# A minibinder against hydroxyacylglutathione hydrolase

The starting design is a 63-residue minibinder with three helices, which sits against a eumetazoan hydroxyacylglutathione hydrolase mainly through helices 2 and 3 and the loop after helix 1. All structures and binding effects here are computed predictions, not laboratory measurements.

Target sequence: MFSRTAGKLQPSRIFRCLITKSTLGIPPARTMADVTIIGALDDNYMYLITCPETKEAAIVDPVNPEKVLETVEKQGVNLTTVLTTHHHWDHAGGNEKLLHLKPGLKVYGGDHRIKQLTDLVNRDEVEIKIGALTASTRFTPCHTTGHVCFYIPGKEDKPPVVFTGDTLFLAGCGKFFEGTAAHMQEAMDKLGQLPDDTLVYCGHEYTVNNLKFAQQVESDNQNTQRKLEWAIARRSAHQPTIPSTIAEEKTYNPFMRTRIPAVQKHASQTDAVSTMDSLRCEKDNFRTS

Starting binder: MRLPTREELLEALREATLGDLTGITAEDIYSAYRVYKRRYPDHGDISMDEAFQLAKALREELR

Predicted starting complex, target first:
């Protein structure tokens, strides 16, 4: 009914690609990571990373092991690996139960406080195999001293991805519980060196609140305003705001913009680290309705 | 070991959230734990994970 009532005509044609063309082409098989978003608790994200070729999988921050294993079963994948960004309970707190329910998993993380840790990765560019996929670490101490991000390079048709836990949020960064502004500035610089099209999968759904703060920092930034409007609409529809890209984060995330003159002027600072410190302090005192 | 009372946790959460107890985040809970440790250094050790569980339970009560 509806598709037939789409006025053909002008349309728009949609079709340009013509109605029959998509059925003629068979795209080549993709071997890039498939990422399944799994919500947990009130606003946590777990991510199931699947190698499409081998069906081997890794889980990021499995705080709800039952939900992880239900998803693994539903998708028919072989979970082999846990990638733990940091030791906080809302990220690593399910590791013990997960390994009880499914023994033999490798558990990677940068902090001995991570339960069930099998492989310590507290430096950059340590390689982790997930079937035919290779993840690469980025060590980002600040939110916790052992915080690690996990990067998977892209292939021909698929962008790279990065799992940033609580170091980089969409439009924000984590609190400096175990570090300094210099540590977080270094972490943001490290992540900012990733390819621009890298998809950012962060630990929490804080995007609307973070963008409201970003708007306070740069009230005339159109990228911030457009992203905020988009994020509000997504959340009204109960949809996630992840992922973003490294490129877009550089256009509205104040913690990735500490060298921008307008942001430095807002913070009344003249260098990146003091700007980072000022912004974090300001955000710690920022509340919105 | 001495667990925080409900009132001690609420006090810490109010400071961590600047008095706004709607929409308490995981970061707010960890901040509240740091407030609690600062205010009550002699109450013995509870782990950050134990504090998180107690504050999460209190958050559910406030809904």
């Amino acid at each position: 009914m509806f598709s037939r009532t789409a006025g053909k005509l002008q349309p728009s044609r949609i079709f340009r690609c013509l109605i029959t063309k998509s059925t003629l082409g068979i795209p080549p098989a993709r071997t890039m990571a498939d990422v399944t978003i799994i919500g947990a608790l009130d606003d946590n994200y777990m991510y199931l990373i699947t190698c499409p070729e081998t069906k081997e999988a890794a889980i990021v921050d499995p705080v709800n092991p039952e939900k992880v294993l239900e998803t693994v079963e539903k998708q028919g994948v072989n979970l082999t690996t846990v990638l733990t960004t940091h030791h906080h309970w809302d990220h690593a707190g399910g590791n013990e139960k997960l390994l009880h329910l499914k023994p033999g998993l490798k558990v990677y993380g940068g902090d001995h406080r991570i339960k069930q840790l099998t492989d310590l990765v507290n430096r950059d560019e340590v390689e982790i195999k997930i079937g035919a996929l290779t993840a690469s670490t980025r060590f980002t101490p600040c939110h916790t001293t052992g915080h690690v991000c996990f990067y998977i390079p892209g292939k021909e048709d698929k962008p790279p991805v990065v799992f940033t836990g609580d170091t980089l949020f969409l439009a924000g960064c984590g609190k400096f519980f175990e570090g300094t502004a210099a540590h977080m500035q270094e972490a943001m610089d490290k992540l900012g060196q990733l390819p621009d099209d890298t998809l950012v999968y962060c630990g929490h759904e804080y995007t609307v609140n973070n963008l409201k703060f970003a708007q306070q920092v740069e009230s005339d930034n159109q990228n911030t305003q457009r992203k905020l409007e988009w994020a509000i609409a997504r959340r009204s529809a109960h949809q996630p705001t992840i992922p973003s890209t490294i490129a877009e984060e550089k256009t509205y995330n104040p913690f990735m913009r500490t060298r921008i003159p307008a942001v430095q002027k807002h913070a009344s600072q003249t260098d990146a680290v003091s700007t980072m410190d000022s912004l974090r302090c300001e955000k710690d005192n920022f509340r919105t309705s | 070991m001495r667990l925080p009372t409900r009132e001690e946790l609420l006090e810490a959460l109010r400071e961590a959230t600047l008095g706004d107890l709607t929409g308490i985040t995981a970061e707010d809970i960890y901040s509240a734990y740091r407030v609690y440790k600062r205010r009550y250094p002699d109450h013995g050790d509870i782990s950050m994970d134990e504090a998180f569980q107690l504050a999460k339970a209190l958050r559910e009560e406030l809904r």

The end of helix 1 and the following loop meet the target's Asn285 and Arg287. Helix 2 crosses the target's Tyr206, Lys175, Phe177 and His88, while helix 3 covers target Trp89 and reaches target Asp42. Each candidate carries one binder mutation and is compared with the parent, the best design up to that point.

## Helices 2 and 3 and the loop after helix 1

What is the predicted binding outcome of p.Ala26Val? A reduction, so alanine stays. Binder Ala26, in helix 2, only grazes the target's Asp90, His204 and Tyr206, and the valine candidate cannot be placed reliably on the target. A branched side chain may be too bulky here, though there are no dependable new contacts to confirm it.

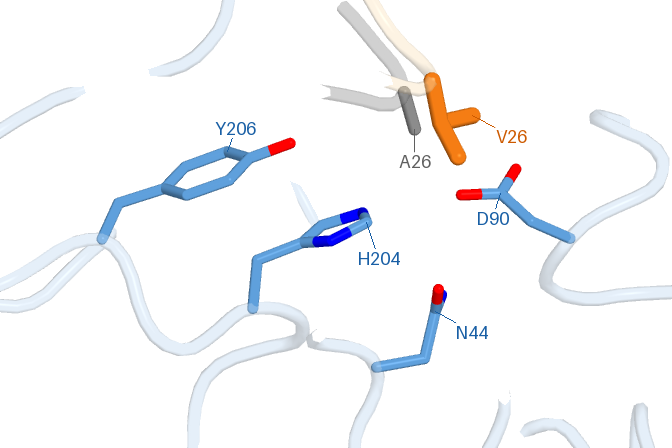
The p.Ala26Val site, with the old side chain in gray, the new one in orange, and target Asn44, Asp90, His204 and Tyr206 in blue. Throughout, dashed lines are the polar contacts of just the one model drawn; the text follows the consensus of the predictions, so the two can differ.

Does the p.Gln53Phe candidate retain, exceed or fall short of the parent's predicted binding? It retains it, and the parent is unchanged. Glutamine and phenylalanine both lean on target Trp89 from helix 3, so an aromatic ring seems to add little. Binder Tyr30 also gains a hydrogen bond to target Asp90, without evident benefit.

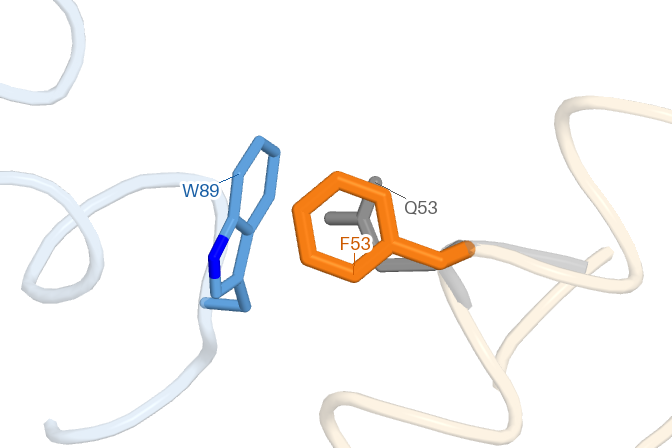
The p.Gln53Phe site with target Trp89.

Consider p.Gly23Asn. Does it raise, lower or preserve modelled binding? It raises it greatly, and this candidate becomes the parent. The loop glycine has no lasting target contact, and asparagine merely brushes target Arg287. The bond from binder Tyr30 to target Asp90 appears again, but it brought no gain with p.Gln53Phe. The contacts do not explain the result; replacing a flexible glycine may steady the loop.

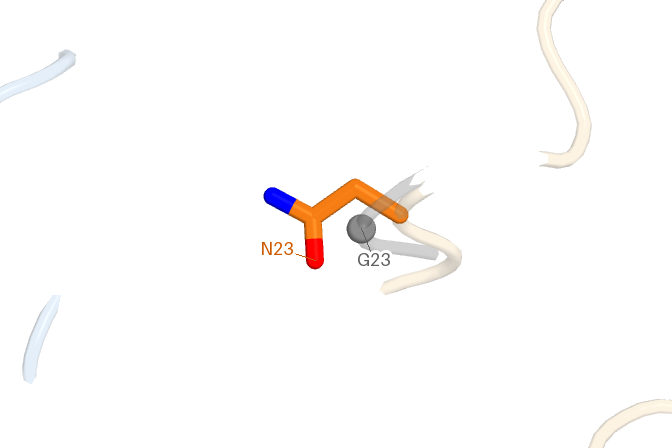
The p.Gly23Asn site, with no target residue near enough to draw.

What does p.Lys56Leu do to computed binding? It improves it, and the mutation is carried forward. Binder Lys56, in helix 3, scarcely reaches the target's Leu41 and Trp89, whereas leucine settles against Trp89. A nonpolar side chain probably suits the indole ring better than a flexible, charged one does here.

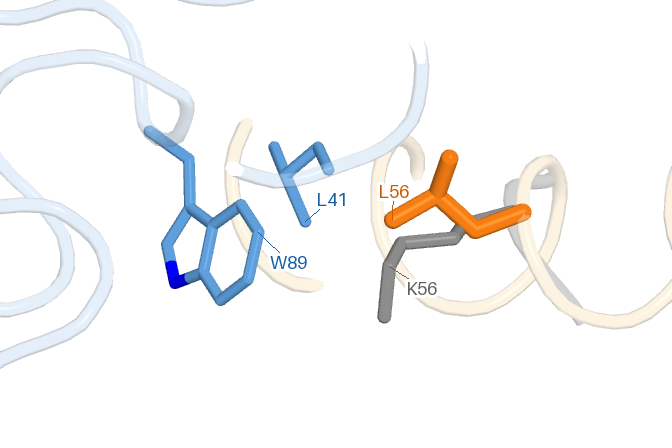
The p.Lys56Leu site with target Leu41 and Trp89.

Is the p.Glu27His candidate expected to match, exceed or fall short of the parent's binding? It falls far short and is dropped. Binder Glu27, in helix 2, hydrogen-bonds to the backbone of target Lys175 and lies against that residue and target Tyr206. Histidine keeps this packing, adds the target's His143, Asp166 and Phe169, and hydrogen-bonds to Asp166. It loses the backbone bond and the negative charge, however, and the additions apparently cannot compensate.

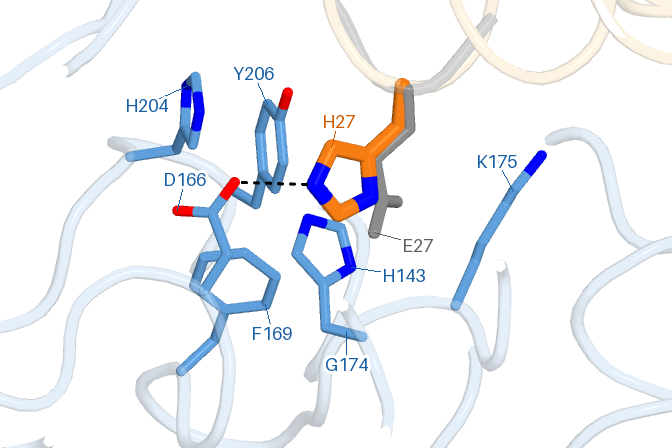
The p.Glu27His site with target residues including His143, Asp166, Phe169, Lys175 and Tyr206.

## The loop beside target Arg287

Consider p.Asn23Ser. Does it raise, lower or preserve predicted binding? It preserves it, and asparagine stays. In the current parent, Asn23 has no persistent target contact. The serine's backbone hydrogen-bonds to target Arg287, and binder Asp20 gains a salt bridge to the same arginine, yet these additions bring no clear advantage.

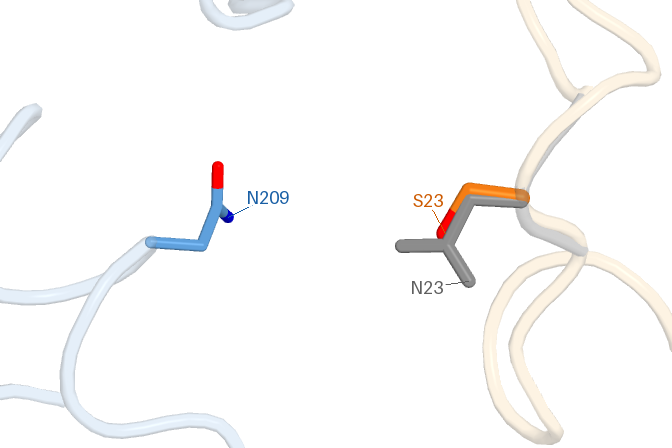
The p.Asn23Ser site with target Asn209.

What is the modelled binding outcome of p.Leu18Gly? A reduction, so leucine remains. Binder Leu18 rests against the target's Asn285 and Arg287, and glycine has no side chain to maintain that contact. The lost packing is the likely cost, perhaps along with a looser loop.

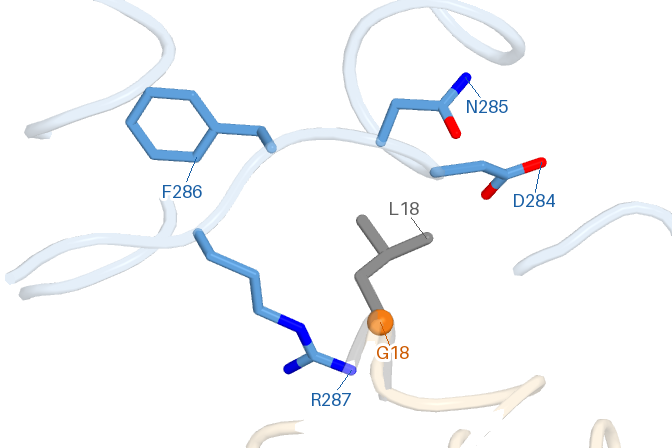
The p.Leu18Gly site with target Asp284, Asn285, Phe286 and Arg287.

Does the p.Asn23Gln candidate retain, exceed or fall short of the parent's computed binding? It retains it and is not adopted. Unlike asparagine, glutamine bonds through its backbone to target Arg287, which also gains packing from binder Thr17 and a salt bridge from binder Asp20. Meanwhile, binder Met48 loses contact with target His88. Since asparagine, serine and glutamine fare alike, the earlier gain plausibly comes from removing glycine.

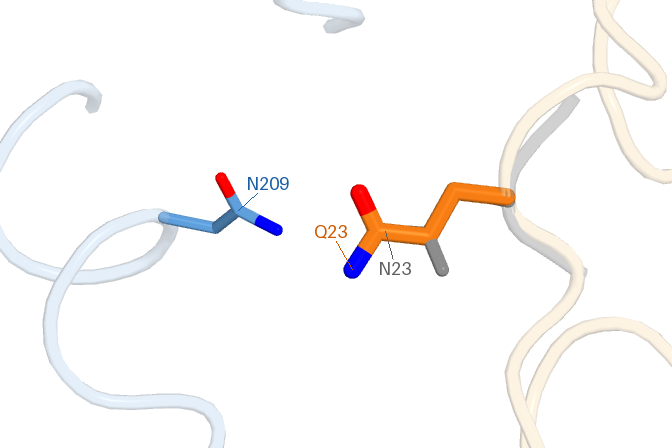
The p.Asn23Gln site with target Asn209.

## The helices facing target Trp89 and Phe177

Take p.Met48Glu. Is it predicted to raise, lower or preserve binding? It raises it by a large margin, giving a new parent. Binder Met48, in helix 3, lies against target His88, while glutamate hydrogen-bonds to target His87. A carboxylate seems to suit this histidine-rich patch, enough to outweigh the nearby negative charge of target Glu178 and the loss of the bond between binder Tyr30 and target Asp90.

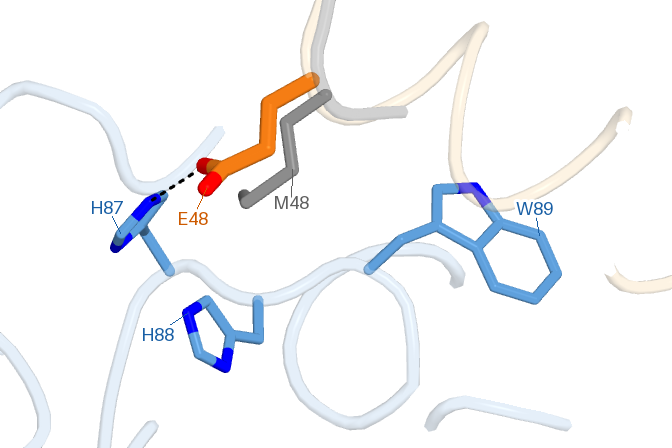
The p.Met48Glu site with target His87, His88 and Trp89.

What is the expected effect of p.Gln53Arg on binding? No meaningful shift, so glutamine stays. Arginine rests on target Trp89 as glutamine does, although binder Asp49 loses a salt bridge to target Lys115. Together with the phenylalanine result, this suggests that quite different side chains can supply the contact.

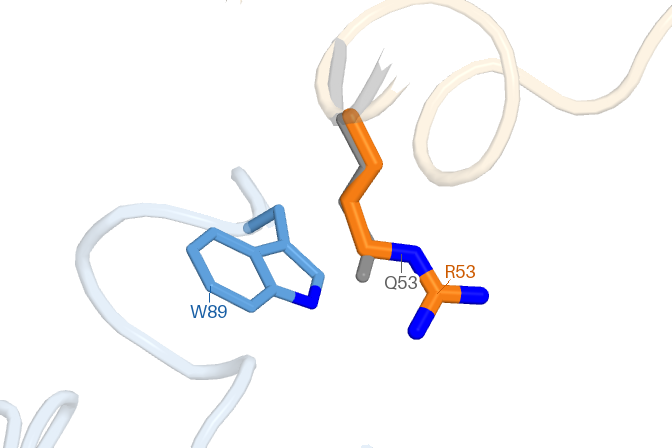
The p.Gln53Arg site with target Trp89.

Does the p.Arg34Leu candidate match, exceed or fall short of the parent's modelled binding? It matches it, and the parent stands. Binder Arg34, in helix 2, contacts target Phe177 and forms a salt bridge with target Glu178. Leucine keeps only the Phe177 contact, and binder Glu27 now meets that ring too. The salt bridge appears dispensable, at least when this packing is present.

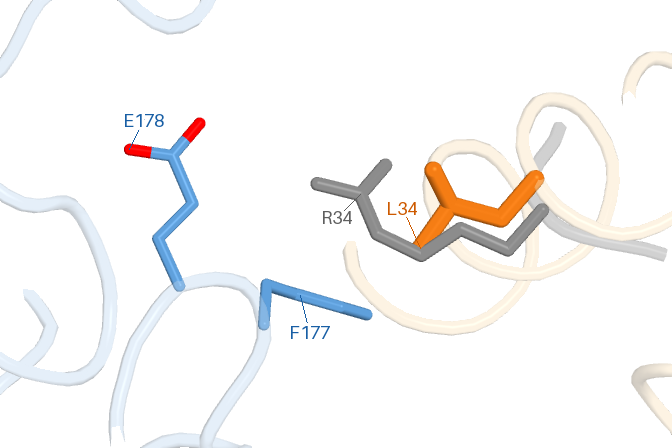
The p.Arg34Leu site with target Phe177 and Glu178.

Consider p.Glu27Phe. Does it raise, lower or preserve computed binding? It lowers it sharply, so glutamate is kept. Phenylalanine still meets the target's Lys175 and Tyr206 and spreads onto its His143, Asp166, Phe169 and Gly174, but the hydrogen bond to the Lys175 backbone is gone. As with histidine, broader contact seems a poor exchange for a well-placed carboxylate.

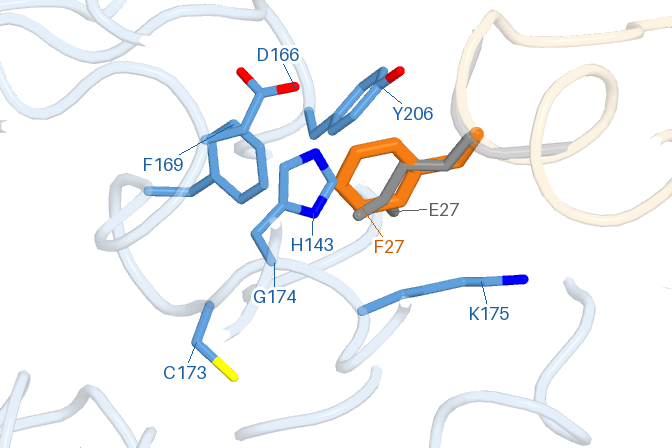
The p.Glu27Phe site with target residues including His143, Asp166, Phe169, Gly174, Lys175 and Tyr206.

What is the predicted binding outcome of p.Glu48Arg? A large reduction, and the mutation is discarded. Binder Glu48 hydrogen-bonds to target His87, whereas the arginine candidate has no trustworthy bound arrangement. Although target Glu178 is nearby, this site probably favors a hydrogen-bond acceptor over a longer, positively charged donor.

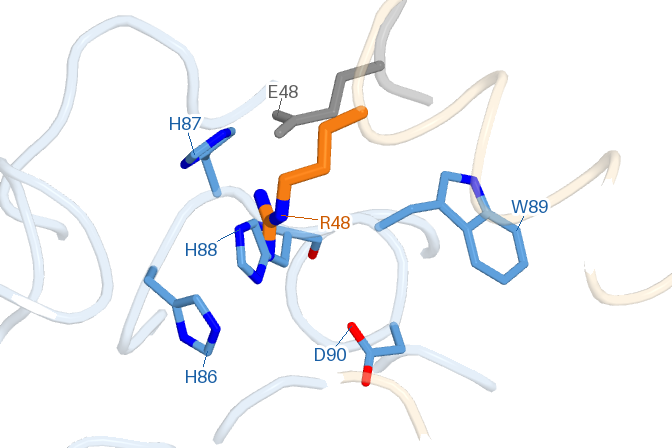
The p.Glu48Arg candidate laid onto the parent's pose, with target His86, His87, His88, Trp89 and Asp90.

## The amino terminus and the helices near target Asp90

Does the p.Arg2Lys candidate retain, exceed or fall short of the parent's expected binding? It retains it, and arginine stays. Neither residue makes steady contact with the target from this terminal loop, and the positive charge is conserved.

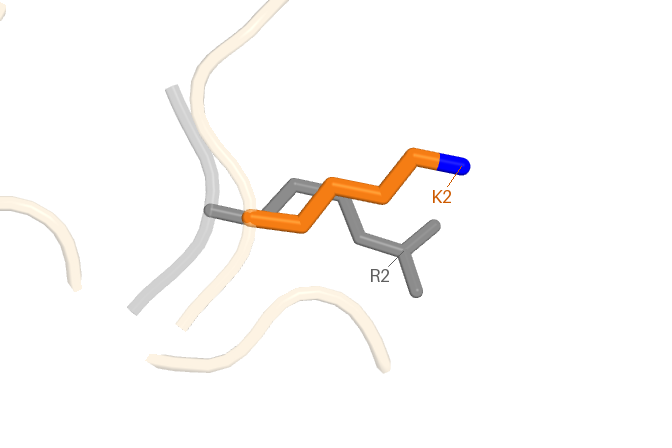
The p.Arg2Lys site, with no target residue near enough to draw.

Take p.Leu54Met. Does it raise, lower or preserve modelled binding? It preserves it, leaving the parent in place. Although binder position 54 belongs to helix 3, neither side chain engages the target consistently, and exchanging similar nonpolar residues probably disturbs little.

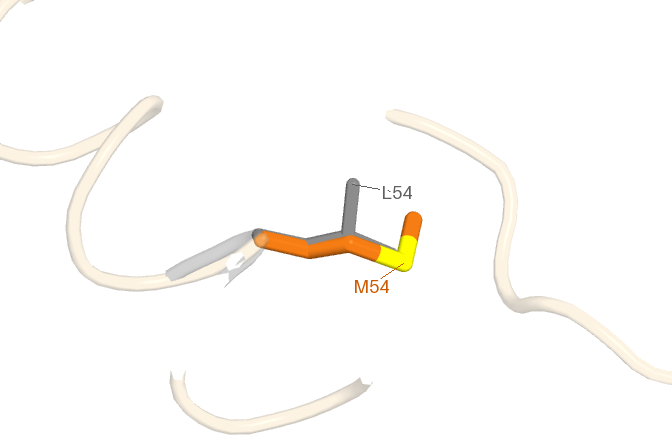
The p.Leu54Met site, with no target residue close enough to show.

What is the computed binding outcome of p.Tyr30Arg? A steep reduction, so tyrosine remains. Binder Tyr30, in helix 2, nestles against the target's His88 and Phe177 and hydrogen-bonds to the backbone of target Trp89. With arginine, the binder's placement becomes uncertain. A flexible cation presumably cannot replace a ring and hydroxyl that link separate target loops.

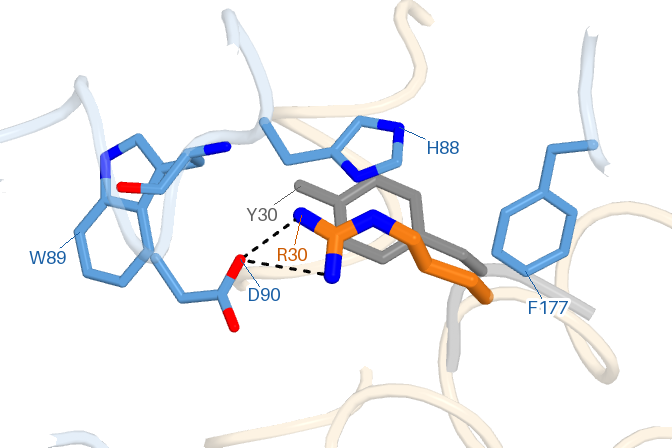
The p.Tyr30Arg site with target His88, Trp89, Asp90 and Phe177.

Does the p.Ala26Glu candidate retain, exceed or fall short of the parent's predicted binding? It falls short and is set aside. Where alanine only skims the surface, glutamate presses on the target's Asp90 and His204 and brings its charge near target Asp43. Binder Glu27 also gains contact with target Phe177. Repulsion may contribute, but neutral valine also fares worse, so limited room is the likelier shared cause.

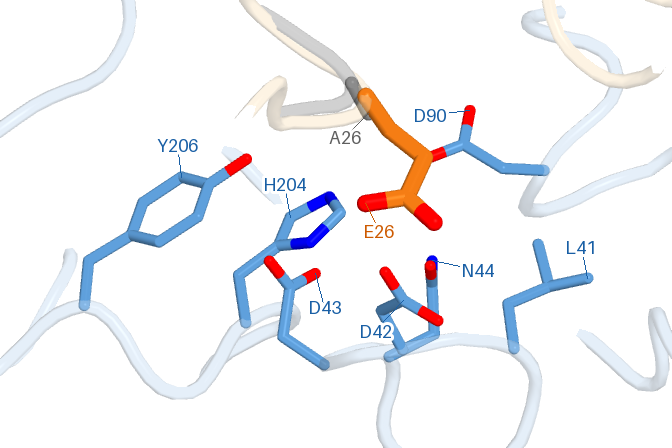
The p.Ala26Glu site with target residues including Asp43, Asp90, His204 and Tyr206.

## The whole interface

The best design carries p.Gly23Asn, p.Met48Glu and p.Lys56Leu. It is predicted to bind far better than the starting design, and its interface is modelled with confidence.

Final binder: MRLPTREELLEALREATLGDLTNITAEDIYSAYRVYKRRYPDHGDISEDEAFQLALALREELR

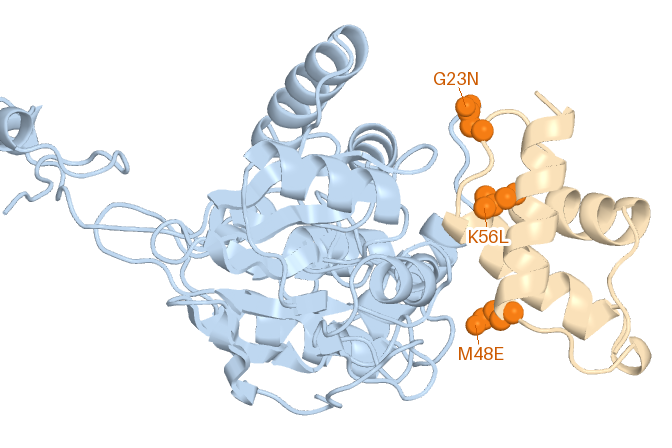
The final complex, with the target in pale blue, the binder in pale orange, and side chains that differ from the start as orange spheres.

The predictions favor an interface built on binder Glu27, Tyr30 and Glu48. The glutamates offer hydrogen-bond acceptors to the target's Lys175 backbone and His87, and the tyrosine spans the target's His88 and Phe177 while bonding to its Trp89 backbone. Around these, they favor leucine at binder position 56 against target Trp89, leucine at 18 against target Asn285 and Arg287, and a small alanine at 26. Asparagine, serine and glutamine serve about equally at binder position 23, and positions 2, 34, 53 and 54 tolerate the replacements tried.

In the binder, the predictions disfavor glycine at 18 or 23, valine or glutamate at 26, aromatic rings at 27, and arginine at 30 or 48. They also argue against giving up a well-placed hydrogen bond, such as that of binder Glu27, simply to touch more of the target.